The target is a DUF1292 domain-containing protein from Anaerolineae.

Target sequence: MALELLNGSLVVDIFYDPKDREFEDNICVCLKEFGPDEEKILYANETNIYLTAEEARAFSDLLLEAADKSSHASR

Starting binder sequence: HLSPIEQMQRWLEQRPGVEIIDARDVEDARRLASWVFRDADGNPVATVYRLLDPANGDREVYVAFVGDRVYRISAEQAREALAAANAIIKAAQ

Modelled complex:
């Protein structure tokens, strides 16, 4: 389920956390940054944000809209 | 010589208004974000959470877990704590 971005320097894992099932924001977006410290953008080795399903769907919609624009521009 | 955990604990305890709390007070709090800082061996040194307060679901609180201690901190102190944790870990490498 993990994505490697930025030539492998950014690993993104997105998952539903069953331990948080009673809360609406039970979807974790986990960002891990690898590489020399001077090239890193994030302060932490691992940065997490916790989304509701509604927020996750909205985030996905925005990514897809941007991807569609990129694809149409290259046509 | 202080470990990265002990350095971070000392840094937090010197901040005005920082309170050590019982981890059980925030055990079931809703998590909005977290930042995990690890040493060169991959061991956690500090974890900062952005939470919704369980006693008041509309109010955000920040807590830092450092070793066996949990600290309640302000949003501004959380931003400072992120920078401090990063600096402490870099200095130890």
């Amino acid at each position: 389920m993990a994505l490697e971005l930025l030539n492998g320097s950014l690993v993104v894992d997105i998952f539903y956390d069953p331990k948080d099932r009673e809360f609406e924001d039970n979807i974790c977006v986990c960002l891990k940054e690898f590489g020399p410290d001077e090239e890193k953008i994030l302060y932490a080795n691992e940065t997490n944000i916790y989304l509701t399903a509604e927020e996750a769907r909205a985030f996905s919609d925005l990514l897809l809209e941007a991807a569609d624009k990129s694809s149409h521009a290259s046509r | 010589h202080l470990s990265p955990i002990e350095q971070m604990q000392r840094w937090l305890e010197q901040r005005p208004g920082v309170e050590i709390i019982d981890a059980r007070d925030v055990e079931d709090a809703r998590r909005l974000a977290s930042w995990v800082f690890r040493d060169a061996d991959g061991n956690p040194v500090a974890t900062v959470y952005r939470l919704l307060d369980p006693a008041n679901g509309d109010r955000e609180v920040y807590v830092a877990f450092v070793g066996d201690r949990v600290y309640r901190i302000s949003a501004e102190q959380a931003r400072e704590a992120l920078a401090a944790a990063n600096a402490i870990i870099k200095a130890a490498q």

All structures here are predictions, and every binding outcome is inferred from them rather than measured.

## Mutant 1: position 31

The first mutation is R to L at position 31, in a binder loop where the arginine forms salt bridges with target D17 and D20 and rests against target Y50. Predicted binding is essentially unchanged, so the starting design remains the reference, the best design so far. Leucine keeps the Y50 contact but loses the salt bridges, which suggests that these add little in this setting.

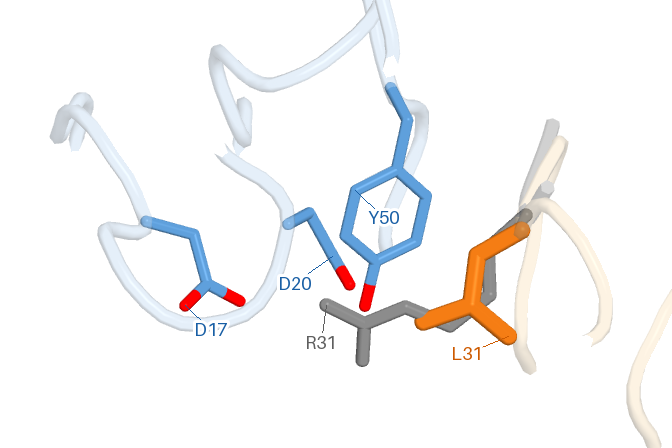
R to L at position 31, with the old side chain in gray, the new one in orange, and target D17, D20 and Y50 in blue. Throughout, dashed lines are the polar contacts of just the one model drawn; a bond that most other predictions lack is treated as absent in the text.

## Mutant 2: position 32

Binder L32, in the first strand, pairs its backbone with that of target Y50. Mutating L to V at position 32 leaves predicted binding about the same, and the reference stands. Valine makes the same hydrogen bond, as expected for a contact that does not involve the side chain.

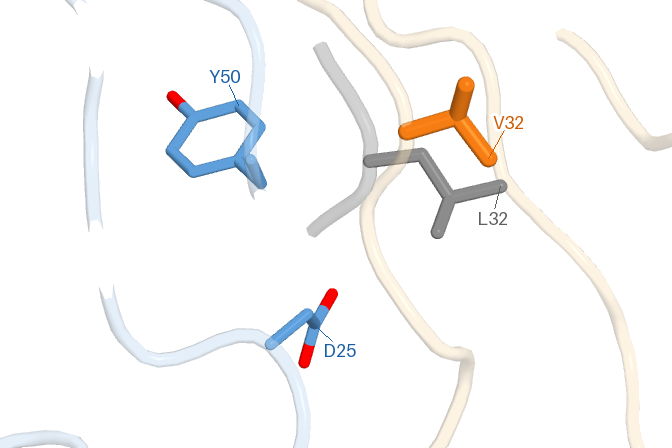
L to V at position 32, shown with target D25 and Y50.

## Mutant 3: position 37

Further along the strand, F to N at position 37 replaces a ring that lies against Y43 and A44 in a target loop. Predicted binding is improved, and this mutant becomes the reference. Asparagine still touches A44 and adds a hydrogen bond to the backbone of target N45, while binder W35 and R79 take up contact with Y43. A small polar group probably suits this exposed backbone better than a ring, although some contacts elsewhere are lost.

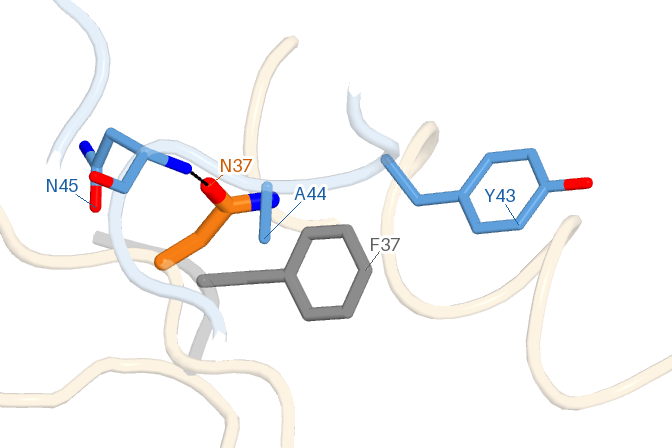
F to N at position 37, beside target Y43, A44 and N45.

## Mutant 4: positions 33 and 86

This mutant combines A to S at position 33 with N to K at position 86. Binder A33 grazes the target strand from N48 to Y50, while N86, in the binder's second helix, hydrogen bonds to target D37. The pair reduces predicted binding and is discarded. Serine settles against target I49, but lysine loses the hydrogen bond, and the salt bridge from binder K90 to target D37 also disappears. The disturbed helix contacts may be responsible, though neither mutation is tested alone.

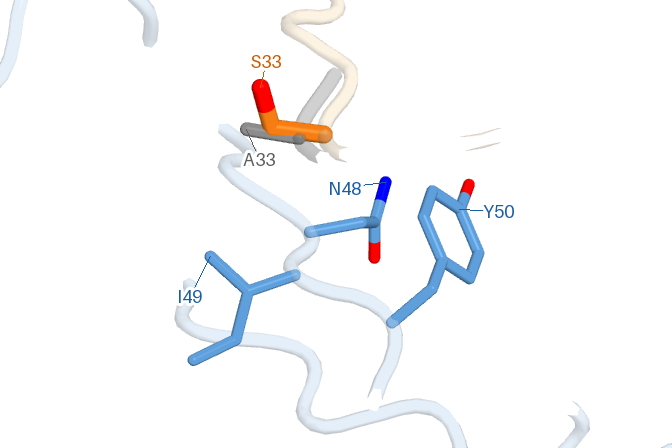
A to S at position 33, with target N48, I49 and Y50.

## Mutant 5: positions 32 and 33

Neighboring strand residues change together, L to W at position 32 and A to Q at position 33. The leucine shares a backbone hydrogen bond with target Y50, and the alanine lightly contacts target N48, I49 and Y50. Predicted binding is reduced, so neither mutation is kept. Tryptophan preserves the backbone bond and glutamine only brushes the target, while binder W35 and R79 leave target Y43 and binder R38 loses its bond to target N45. The added bulk may shift how the whole strand sits.

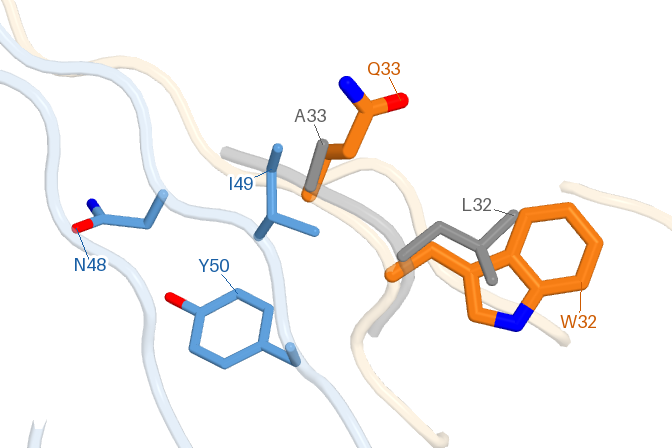
L to W at position 32 and A to Q at position 33, opposite target N48, I49 and Y50.

## Mutant 6: positions 31 and 82

Here R to E at position 31 accompanies L to D at position 82. Binder R31 engages target D20, D25 and Y50, and L82, in the second helix, lies at the fringe of target Y43 and A44. Together they reduce predicted binding, and the reference is retained. Glutamate keeps only the Y50 contact, and aspartate meets Y43. Placing a negative charge near the target's acidic loop is a plausible cause, but the aspartate may contribute too.

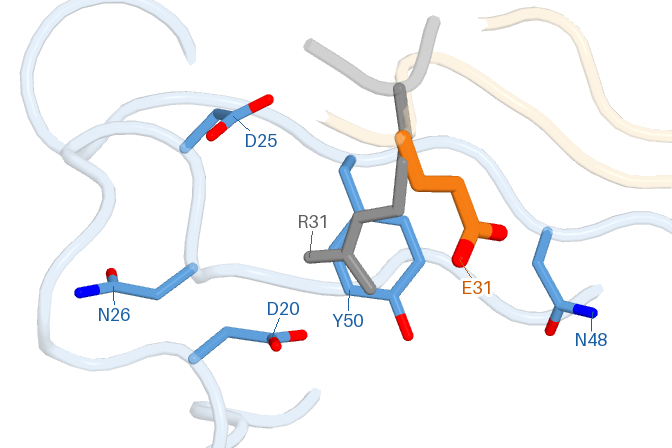
R to E at position 31, among target D20, D25, N26, N48 and Y50.

## Mutant 7: position 35

The mutation W to L at position 35 shrinks a strand residue that covers target Y43, A44 and T47. There is no appreciable change in predicted binding, and the reference keeps its tryptophan. Leucine reaches only A44, so the wider coverage of the ring appears dispensable.

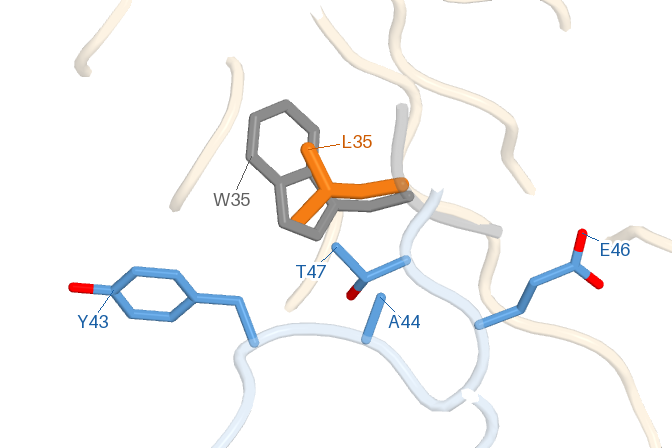
W to L at position 35, with target Y43, A44, E46 and T47.

## Mutant 8: positions 37 and 90

Binder N37 touches target A44 and bonds to the backbone of target N45, while binder K90, in the second helix, forms a salt bridge with target D37. With N to D at position 37 and K to R at position 90, predicted binding is reduced, and both are dropped. Arginine maintains the salt bridge, whereas the new aspartate loses the hydrogen bond and makes only glancing contact. The likelier cause is that aspartate, unlike asparagine, has no side-chain hydrogen bond donor, although the mutations are not separated.

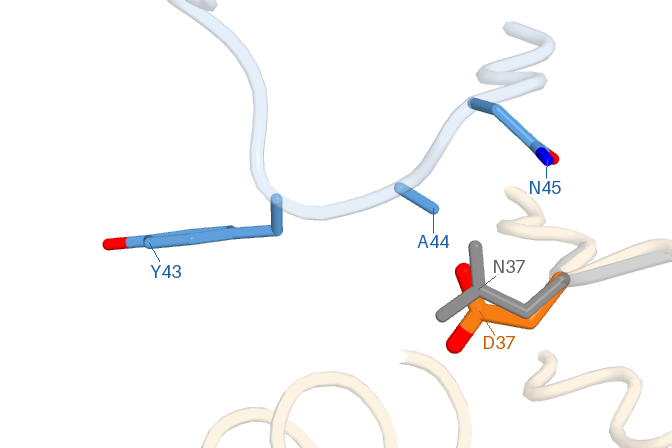
N to D at binder position 37, near target Y43, A44 and N45.

## Mutant 9: positions 32 and 86

This mutant pairs L to S at position 32 with N to K at position 86. The leucine bonds through its backbone to target Y50, and the asparagine hydrogen bonds to target D37. Predicted binding is reduced, leaving the reference in place. Serine retains the backbone bond, but target D37 again loses its links to binder positions 86 and 90. The resemblance to mutant 4 points toward the shared lysine without clearing the serine.

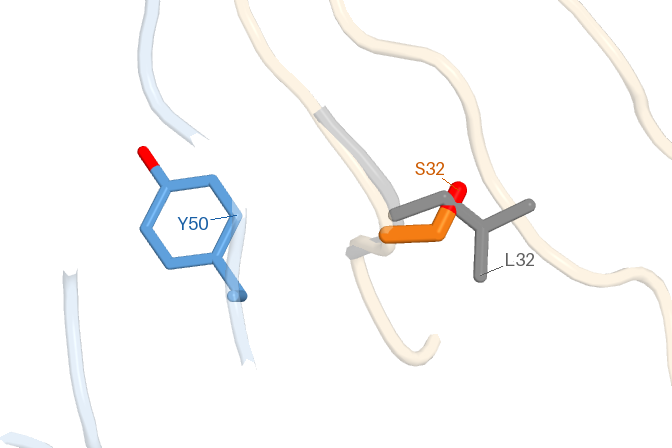
L to S at position 32, next to target Y50.

## Mutant 10: positions 30 and 37

The mutations are R to N at position 30 and N to Y at position 37. In the binder loop, R30 lies against target D25 and forms a salt bridge with target E55; binder N37 contacts target A44 and the N45 backbone. The combination reduces predicted binding and is not carried forward. The new asparagine only skims target F23 and D25, and tyrosine leans on A44 and N45 without the hydrogen bond. Either lost polar interaction could account for the result.

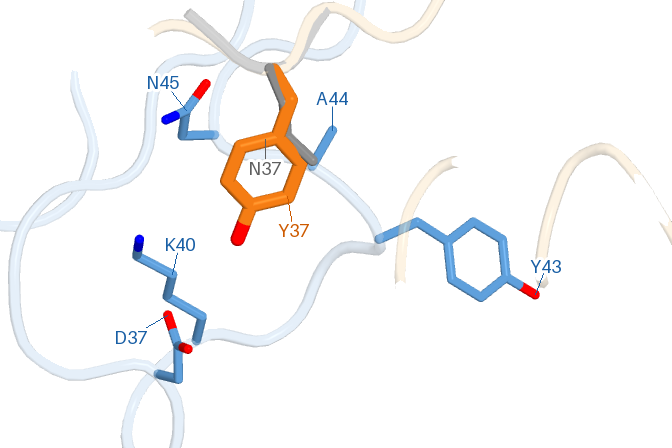
N to Y at position 37, with target D37, K40, Y43, A44 and N45.

## Mutant 11: positions 34 and 38

Within the first strand, S to F at position 34 is made alongside R to Y at position 38. The serine hydrogen bonds to target N48 and Y50, and the arginine has a salt bridge with target E46 and a backbone bond to target N45. Predicted binding is improved, making this the new reference. Phenylalanine lies across N48 and Y50, while tyrosine rests on N45 and hydrogen bonds to E46. Binder R30 and R31 also regain salt bridges with target D25 and D17, respectively. The rings probably bury more surface over the paired strands, but this comparison cannot divide the credit.

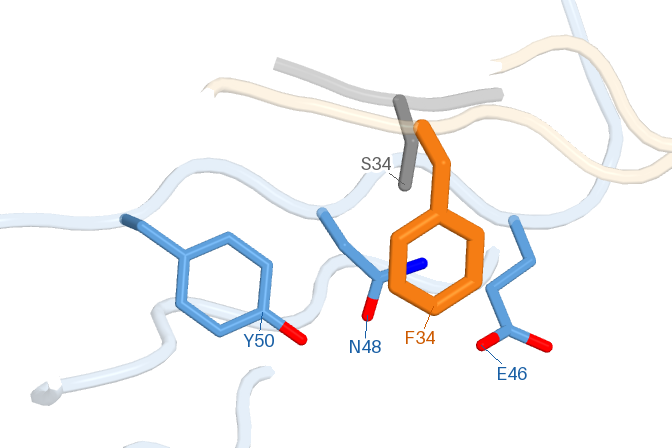
S to F at position 34, facing target E46, N48 and Y50.

## Mutant 12: position 38

Next, Y to H at position 38 alters the ring that contacts target N45 and E46. Predicted binding holds roughly level, and tyrosine stays in the reference. Histidine hydrogen bonds to both target residues, suggesting that either polar ring can serve here.

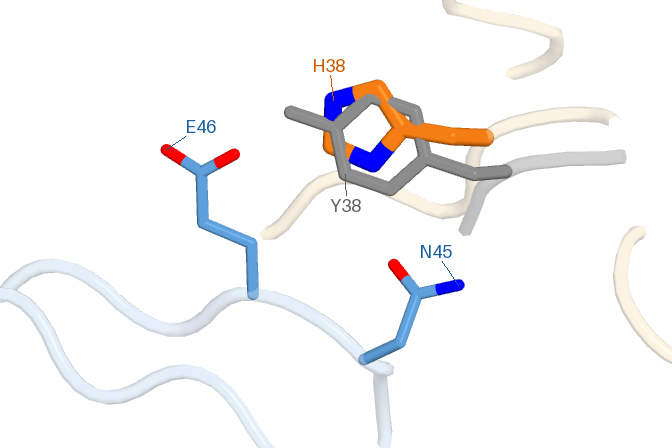
Y to H at position 38, beside target N45 and E46.

## Mutant 13: positions 34 and 38

Binder F34 covers target N48 and Y50, and binder Y38 touches target N45 and hydrogen bonds to target E46. Introducing F to H at position 34 and Y to F at position 38 reduces predicted binding, so the reference stands. Histidine still contacts N48 and Y50 and hydrogen bonds to them, while phenylalanine loses the bond to E46. The salt bridge from binder R31 to target D17 also goes. The cost may come from a less hydrophobic ring at 34, the missing hydroxyl at 38, or both.

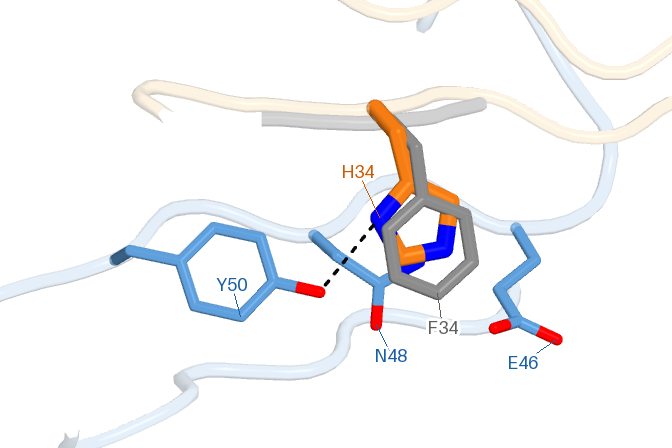
F to H at position 34, with target E46, N48 and Y50.

## Mutant 14: position 34

A single mutation, F to L at position 34, replaces the ring over target N48 and Y50. Predicted binding is reduced, and phenylalanine is retained. Leucine preserves the backbone bonds and the contact with N48 but no longer reaches Y50. Hydrophobic character alone therefore seems insufficient, and the side chain probably needs to extend onto the target tyrosine.

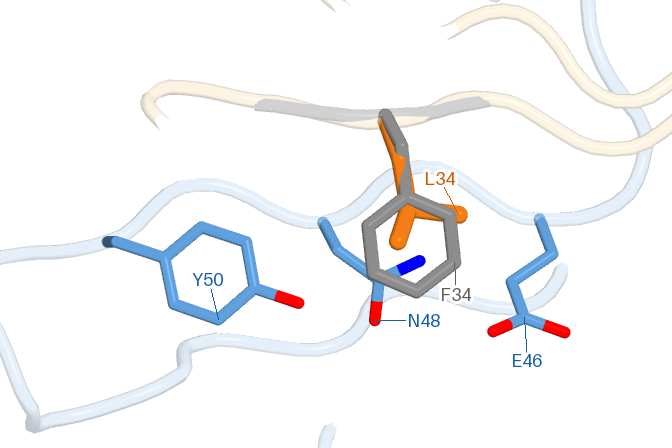
F to L at position 34, opposite target E46, N48 and Y50.

## Mutant 15: positions 30 and 33

This mutant carries R to I at position 30 and A to V at position 33. The arginine touches target F23 and forms a salt bridge with target D25, and the alanine sits against target I49. Predicted binding is greatly reduced, and the mutant is rejected. The binder can no longer be placed reliably on the target, so no contacts are available to explain the result. Loss of the positive charge and crowding at I49 are both possibilities.

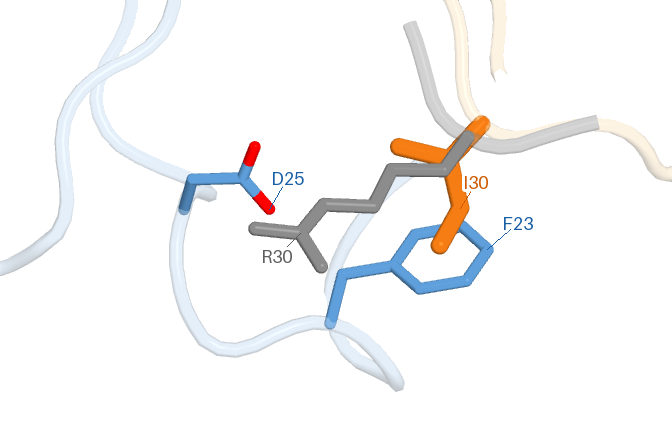
R to I at position 30, superimposed on the reference pose, with target F23 and D25.

## Mutant 16: positions 30 and 70

Here R to K at position 30 is combined with V to A at position 70. Binder R30 engages target F23 and D25, whereas V70, in the binder's fourth strand, has no consistent contact with the target. Predicted binding is improved, and both mutations enter the reference. Lysine keeps the arginine's contacts and adds a salt bridge with target D20 and a hydrogen bond to the D25 backbone. Its fit to the acidic loop is the likelier explanation, since A70 also lacks stable target contact, but an indirect effect of the alanine cannot be excluded.

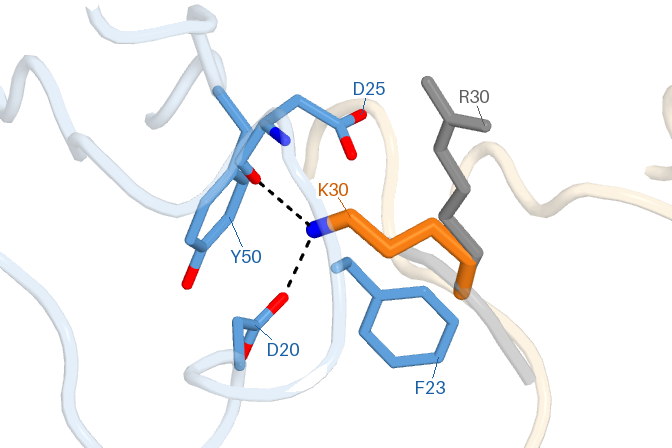
R to K at position 30, among target D20, F23, D25 and Y50.

## Mutant 17: position 86

The mutation N to D at position 86 changes the helix residue that hydrogen bonds to target D37. Predicted binding is effectively unchanged, and the reference keeps asparagine. Aspartate instead forms a salt bridge with target K40, apparently trading one interaction for another of similar value.

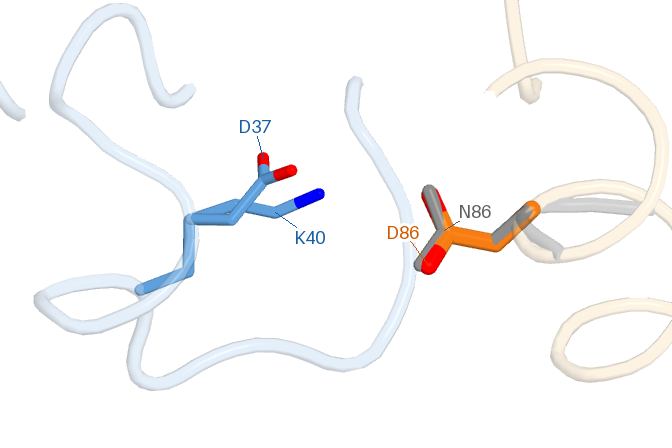
N to D at position 86, with target D37 and K40.

## What the predictions favor

The best design overall is mutant 16, whose predicted binding is greatly improved over the start and whose interface is modelled with confidence. It differs from the starting binder at K30, F34, N37, Y38 and A70.

Final binder sequence: HLSPIEQMQRWLEQRPGVEIIDARDVEDAKRLAFWVNYDADGNPVATVYRLLDPANGDREVYVAFVGDRAYRISAEQAREALAAANAIIKAAQ

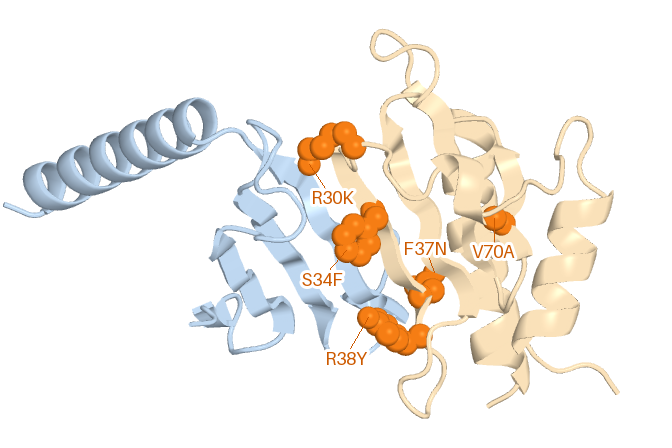
The final complex, with the target in pale blue, the binder in pale orange, and side chains that differ from the start as orange spheres.

The predictions favor a binder strand that pairs with target N45 to Y50 through the backbone of positions 32, 34 and 36. On that strand they prefer a nonpolar aromatic ring at 34 to cover target N48 and Y50, asparagine at 37 to bond with the target N45 backbone, and a polar ring at 38, tyrosine or histidine, to meet target E46. Positions 34 and 37 have the clearest support, from single mutations. Position 32 tolerates valine, and position 35 tolerates leucine.

Beside the strand, the target's acidic loop is best matched by a positive residue at binder position 30, probably lysine, while position 31 accepts arginine or leucine against target Y50. From the binder's second helix, R79 rests on target Y43, and position 86 can use asparagine toward target D37 or aspartate toward target K40.

The predictions disfavor leucine at binder position 34 and phenylalanine at 37. With less certainty, because these mutations occur only in pairs, they also argue against an uncharged residue at 30, anything larger than alanine at 33, acidic residues at 31, 37 or 82, tyrosine at 37 and lysine at 86.